User: The target is inorganic pyrophosphatase, the enzyme that splits pyrophosphate into phosphate. What is its site like?

Advisor: It spans short helices and loops, with hydrophobic side chains bordered by polar and charged ones. All structures and outcomes here are computed, not measured.

User: Here is the target: MQANDIPTGKDAPDKVNVFVEIPQGGSIKYEVDEETGALFVDRFLYTAMNYPFNYGFVCGTKGEDDDPLDIMILSSQPVQAGVILPSQPIGLLEMKDEGGIDTKIIAVPSAKIDPVFGQIKDVKDLPQVVRDKIKHFFDHMKELEPGKWVKTGEWKGSKEAREVISTAMKSNKK

And the starting minibinder, our initial lead: GESREEALERLRRTLMVQMHLIFKGIDPDFVLRNHEEINKAIMEFLEGKSDEELEELEDKVNNEPEEVVEAILRR

A model of the two together, with the target as the first chain:
């Protein structure tokens, strides 16, 4: 079963399957190639920054740009690329980049998997320093790439994140 | 509109993450390894606070988390 074939899950949008592309601490932007289903290196980050938490996509979703929804998963330990991580959405961070609107879902692993982060219900429960670190990362990660930029906006809670996921699940159905 | 019980649960969840962040550079597995005992210690600490003390604590959890965590662990 390839990454493209994995469903969002029977308890979506409350619980969602996430394909991890980039482990926490990574500086290599891996991406699943839609045509082959293989995990490719897209590029190395130009800055000295690393992903503050794991990053990937919500399986079985299609956003307005026809790509799966992007998601960052806050966990107690780094999660290797190429695995499925059962997760719980806790909110989203609005943002724009040079290609338009580029909102990111924020989640934690299911509580069974991560009893530290998995108890978080909403981004408002995150320490301010964590929210600030995530915003800072996105605001600056493309800063040294010619022609690219990111501008973060508002945080929205878990209800809004679940609504975005539900819409993207419907858009993916044929 | 948040009840005392809802505030305690919210603060517990935030303090679990704060404790993880503090121990990350010391013993990064400490909180995960001891999460049940730590949750219990946090709740005992919080349940002992008056509503006025809880209001003061919310600011400290974000601005002086090391002080709060030290108080919890000194028990």
């Amino acid at each position: 079963m390839q990454a493209n074939d994995i469903p969002t899950g029977k308890d979506a949008p409350d619980k969602v399957n996430v394909f991890v592309e980039i482990p926490q601490g990574g500086s290599i932007k891996y991406e699943v190639d839609e045509e082959t289903g293989a995990l490719f290196v897209d590029r190395f980050l130009y800055t000295a920054m690393n992903y503050p938490f794991n990053y990937g996509f919500v399986c079985g979703t299609k956003g307005e740009d026809d790509d799966p929804l992007d998601i960052m998963i806050l966990s107690s330990q780094p999660v290797q690329a190429g695995v499925i991580l059962p997760s719980q959405p806790i909110g989203l961070l609005e943002m724009k980049d040079e290609g338009g609107i580029d909102t990111k879902i924020i989640a934690v692993p299911s509580a069974k998997i991560d009893p530290v982060f998995g108890q978080i219900k909403d981004v408002k429960d995150l320490p301010q320093v964590v929210r600030d670190k995530i915003k800072h990362f996105f605001d600056h990660m493309k800063e040294l790439e010619p022609g690219k930029w990111v501008k973060t906006g508002e945080w929205k809670g878990s209800k809004e994140a679940r609504e975005v996921i539900s819409t993207a699940m419907k858009s993916n159905k044929k | 509109g948040e009840s005392r019980e809802e505030a305690l649960e919210r603060l517990r969840r935030t303090l679990m993450v704060q404790m993880h962040l503090i121990f990350k550079g010391i013993d990064p597995d400490f909180v995960l390894r001891n999460h049940e005992e730590i949750n219990k210690a946090i709740m005992e600490f919080l349940e002992g606070k008056s509503d006025e003390e809880l209001e003061e604590l919310e600011d400290k959890v974000n601005n002086e988390p090391e002080e709060v965590v030290e108080a919890i662990l000194r028990r």

Binder V17, in helix 1, packs against target F117, I120 and P127, while H35, in helix 2, touches target P115. Would a V17A, H35D variant outcompete the lead?

Advisor: No, it is predicted to lose badly, with no reliable bound structure. Alanine may underfill a hydrophobic patch, and aspartate puts charge beside proline; either could be responsible.

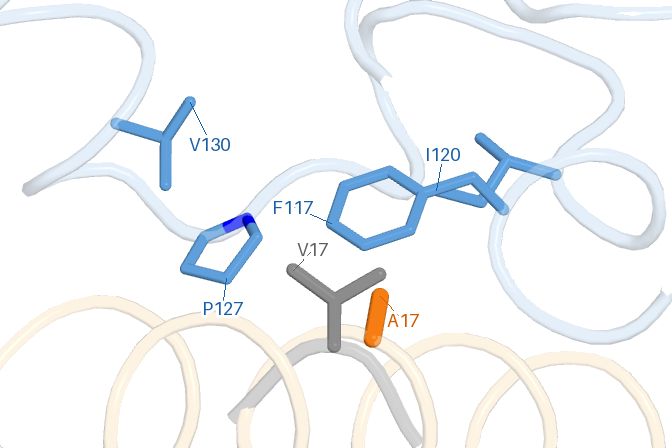
V17A near target F117, I120 and P127, with the old side chain gray, the new orange and target residues blue. Each close-up shows one of several predicted models, with close polar atoms joined by dashes; some don't hold up in repeat predictions, and the text doesn't count them.

User: In helix 1, R10 grazes target D125, while R13 forms a salt bridge with it and contacts target Q119, I120 and K121. Do R10L and R13Q weaken or strengthen binding?

Advisor: They weaken predicted binding greatly, leaving the placement uncertain. Removing two positive charges near an aspartate is a plausible cause.

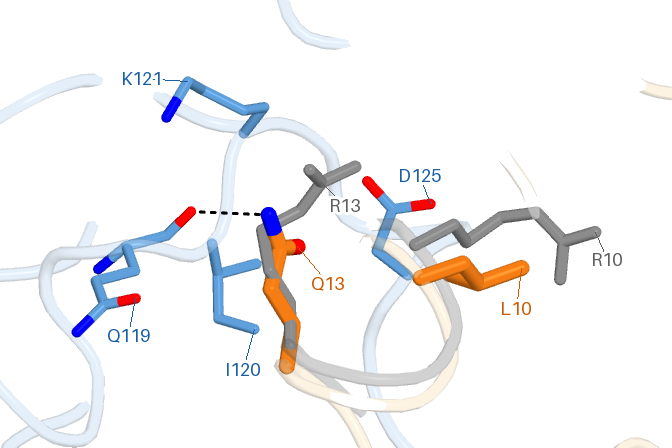
R10L and R13Q near target Q119, I120, K121 and D125.

User: Binder K24 sits close to a like charge, target K133. Does K24N disrupt association?

Advisor: No, predicted association is essentially unaffected, so the lead stays. Asparagine finds no lasting contact, and any repulsion was probably minor.

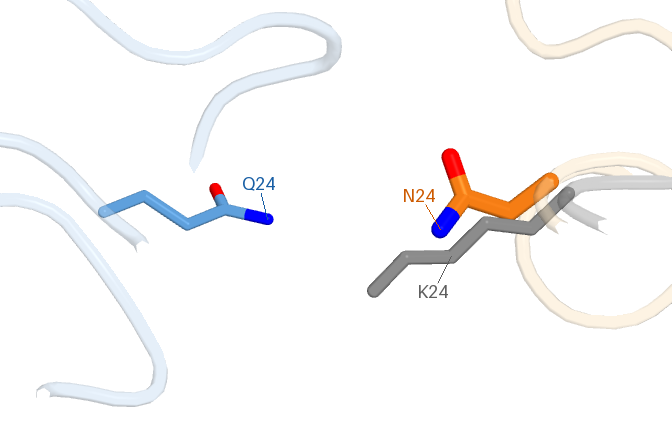
K24N near target Q24.

User: Helix 1's T14 hydrogen-bonds to the backbone of target D125, and both T14 and Q18 rest on target P127. Would T14H with Q18A destabilise the complex?

Advisor: Yes, the modelled complex is destabilised. Histidine keeps the proline contact without the hydrogen bond, alanine hardly reaches the proline, and binder D29 loses its bond to target Q77. These losses may add up.

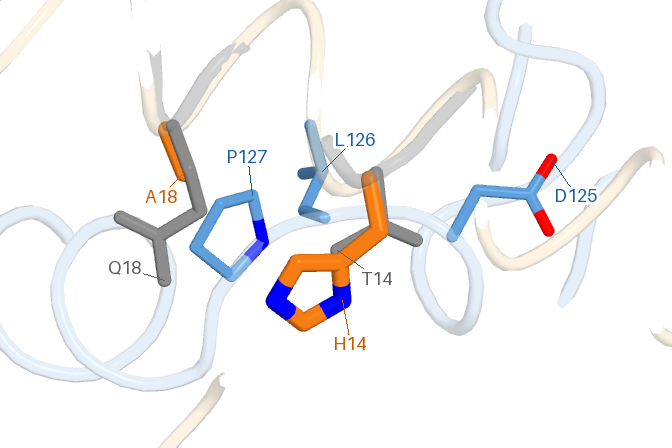
T14H and Q18A near target D125, L126 and P127.

User: Binder R12 skims target Q119, and V17 occupies the hydrophobic patch. Is an R12L, V17T variant tighter or looser?

Advisor: Much looser by prediction, with no dependable binding mode. Threonine's hydroxyl may suit that patch poorly, though R12L could contribute.

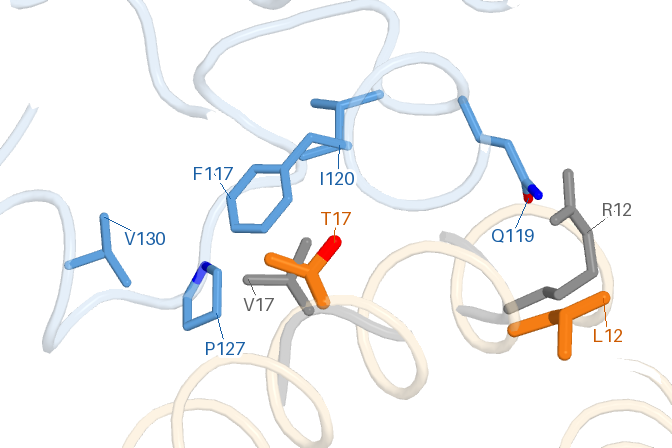
R12L and V17T near target F117, Q119, I120 and P127.

User: Helix 3's N62 touches target Q128 and hydrogen-bonds to its backbone. Would N62Q, with V17I at the hydrophobic patch, outcompete the current lead?

Advisor: Yes, plausibly it would, and this variant becomes the current lead. Isoleucine keeps valine's contacts and adds target V116; glutamine retains the hydrogen bond and reaches target P127. An extra carbon at either position may improve packing.

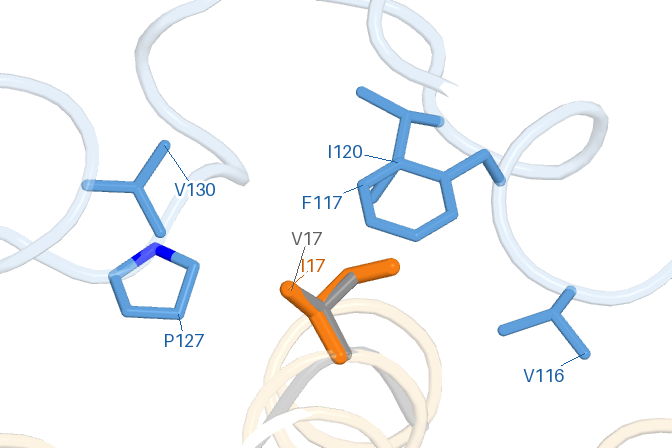
V17I near target V116, F117, I120 and P127.

User: V31, in helix 2, leans on target V116. Does V31I weaken or strengthen binding?

Advisor: Neither; predicted binding holds steady, and V31 stays. Isoleucine meets the same residue, apparently gaining little from its length.

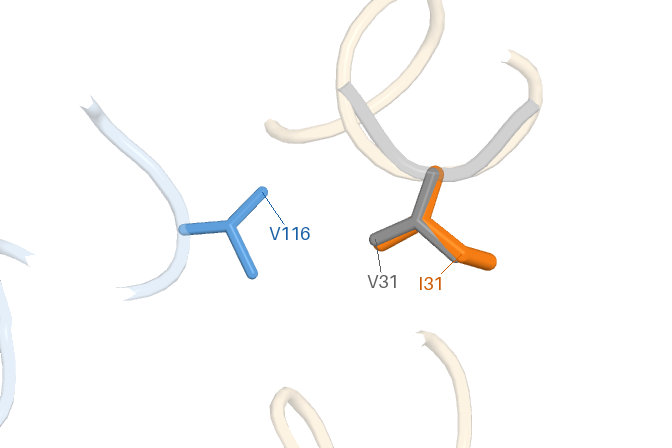
V31I beside target V116.

User: Binder R13 pairs with target D125, and I17 contacts target V116, F117, I120 and P127. Do R13M and I17L disrupt association?

Advisor: Yes, severely in the prediction, which yields no trustworthy arrangement. Methionine cannot form the salt bridge, and leucine branches differently from isoleucine. Their effects cannot be separated.

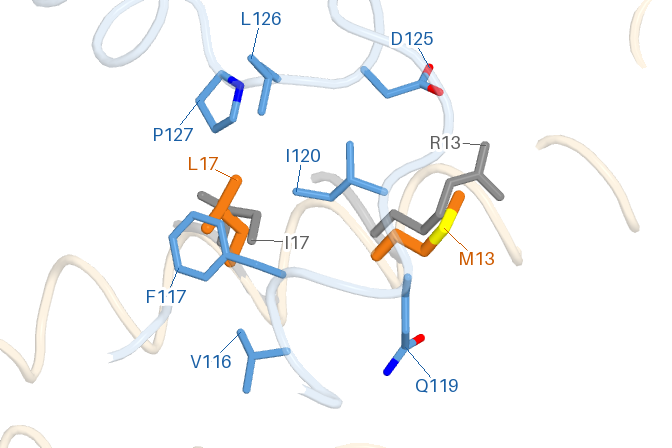
R13M and I17L near target F117, I120, D125 and P127.

User: Binder H35 lies against target P115. Would you expect H35F to destabilise the complex?

Advisor: Yes, it is likely destabilised. Phenylalanine keeps that contact, and both it and binder H20 gain target V116, but D29's bond to target Q77 disappears. The larger, nonpolar ring may shift helix 2 unfavorably.

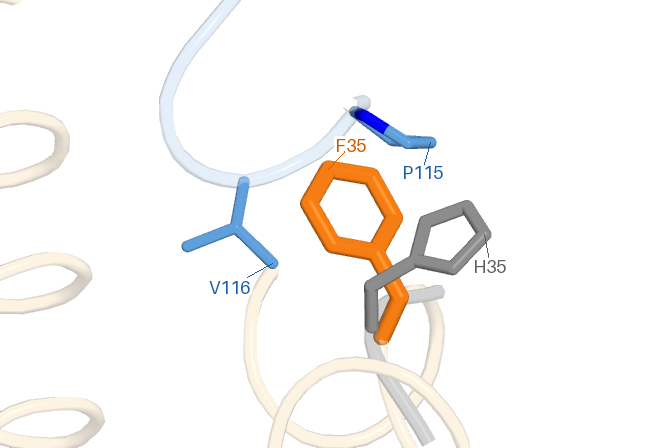
H35F beside target P115 and V116.

User: Binder R12 only brushes target Q119, and K49, in a loop, makes no regular target contact. Is an R12E, K49Y variant tighter or looser?

Advisor: Tighter, as predicted, so both substitutions are carried forward. Neither new residue consistently touches the target. Binder N39 gains a hydrogen bond to target Q119, while I17 loses target V116. The benefit may be indirect, and neither substitution can be singled out.

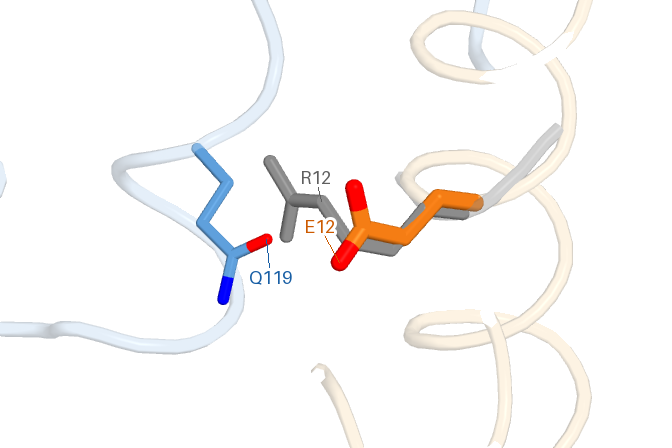
R12E near target Q119.

User: Binder T14 bonds to the target's D125 backbone and touches its P127. Would T14Y outcompete the current lead?

Advisor: No, it is expected to lose heavily. Tyrosine packs against target L126 and P127 but lacks the hydrogen bond. Binder I17 and L21 gain contacts, yet R13 and M16 lose some packing and N39 loses its bond. A bulky ring probably cannot replace threonine's close polar fit.

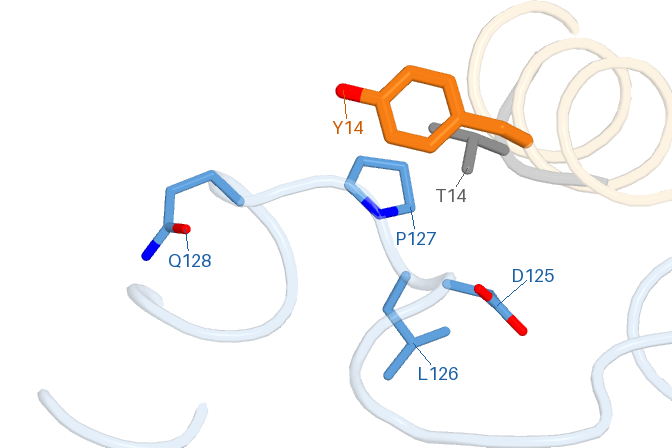
T14Y near target D125, L126, P127 and Q128.

User: Binder R13 holds its salt bridge and lies along target Q119 to K121, while L21 grazes target V129 and V130. Do R13I and L21V weaken or strengthen binding?

Advisor: They sharply weaken predicted binding. Isoleucine retains only target Q119 and I120, while valine grazes the same pair as before. Binder T14 and N39 also lose contacts, though I17 and L32 gain some. The missing salt bridge is the likeliest cause.

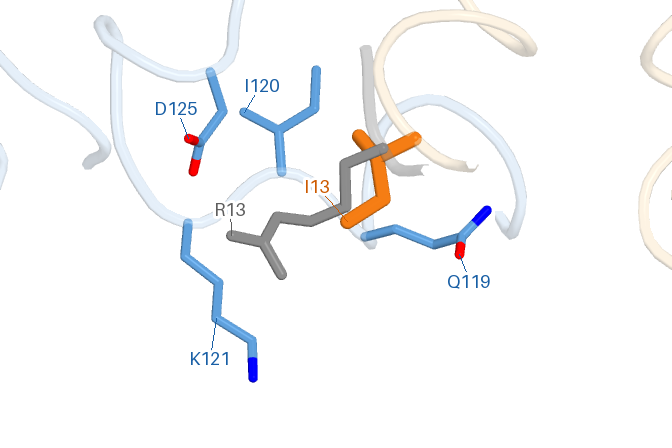
R13I near target Q119, I120, K121 and D125.

User: M16, in helix 1, contacts target V116 and Q119. Does M16L disrupt association?

Advisor: No, association is predicted to improve, making this the current lead. Leucine touches the same residues, so the contacts don't explain the gain. Its lower flexibility may help.

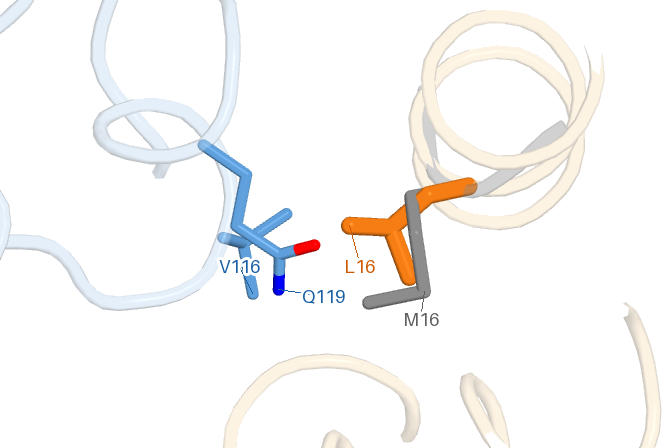
M16L beside target V116 and Q119.

User: Binder Q18 rests on target P127, and H20 on target S76 and F117. Would Q18I with H20T destabilise the complex?

Advisor: Yes, strongly in the model, with no convincing docked structure. Threonine may be too short to replace histidine's ring, and two more beta-branched residues could strain helix 1.

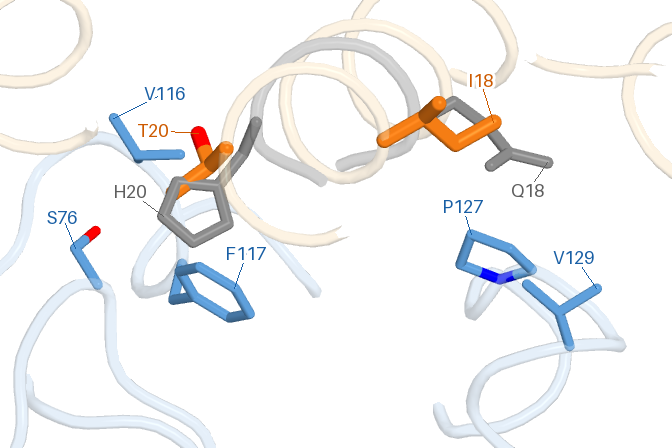
Q18I and H20T near target S76, F117 and P127.

User: Binder Q18 meets target P127, and V31 meets target V116. Is a Q18R, V31W variant tighter or looser?

Advisor: Far looser in the prediction, and its position on the target is unresolved. Tryptophan may crowd the interface, or arginine's charge may be unwelcome there.

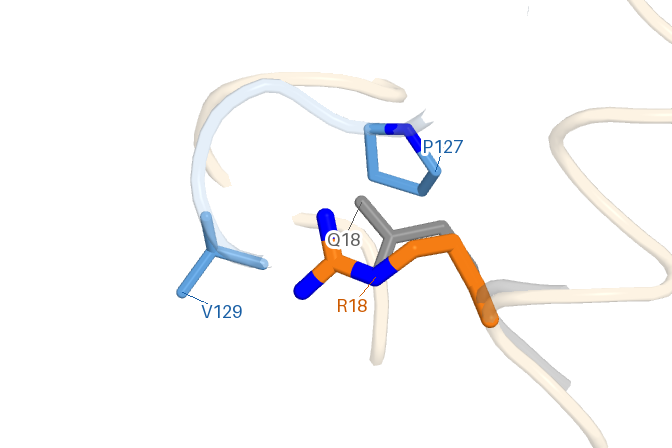
Q18R near target P127 and V129.

User: L32, in helix 2, packs against target P115 and V116. Would L32A outcompete the current lead?

Advisor: Plausibly not; they look evenly matched, so L32 stays. Alanine scarcely touches either residue, and D29's bond to target Q77 goes. Binder I17 and H20 pick up target V116, perhaps compensating.

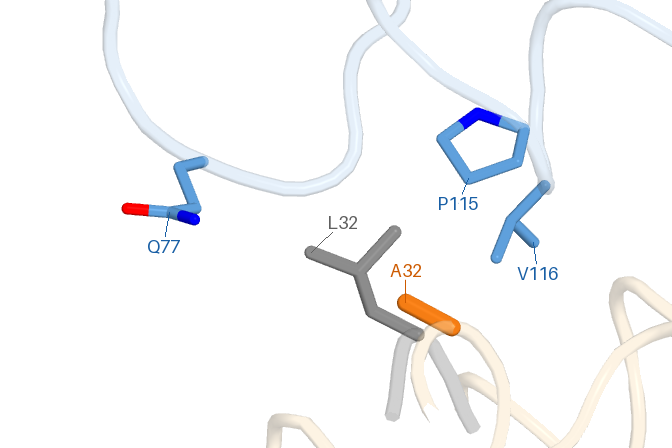
L32A near target Q77, P115 and V116.

User: Which design is best overall?

Advisor: The one carrying R12E, M16L, V17I, K49Y and N62Q. It is predicted to bind far better than the start, with a confidently modelled interface.

Its sequence is: GESREEALERLERTLLIQMHLIFKGIDPDFVLRNHEEINKAIMEFLEGYSDEELEELEDKVQNEPEEVVEAILRR

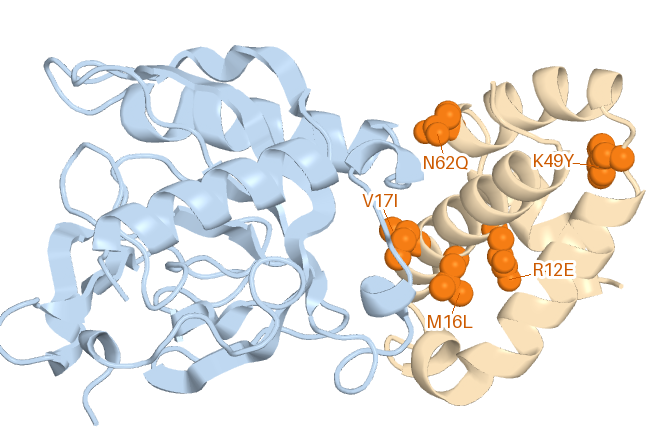
The final complex, with the target pale blue, the binder pale orange and side chains differing from the start as orange spheres.

User: What does this target want from a binder?

Advisor: The predictions favor an interface carried by helix 1: arginine at 13 for target D125, threonine at 14 for that residue's backbone, leucine at 16 against target V116, and isoleucine at 17 against target F117, I120 and P127. They also favor keeping Q18 and H20, although the evidence at 13, 17, 18 and 20 comes only from paired substitutions.

Helix 2 covers target P115 and V116, accepting valine or isoleucine at 31 and leucine or alanine at 32, while preferring histidine to phenylalanine at 35. Binder D29, N39 and Q62 add hydrogen bonds to target Q77, Q119 and Q128, though D29's appears dispensable.

The predictions argue against rings at 14, removing the charge at 13 and, more tentatively, smaller, polar or differently branched residues at 17. Extra hydrophobic contact is not expected to be enough if it costs the polar bonds to target D125.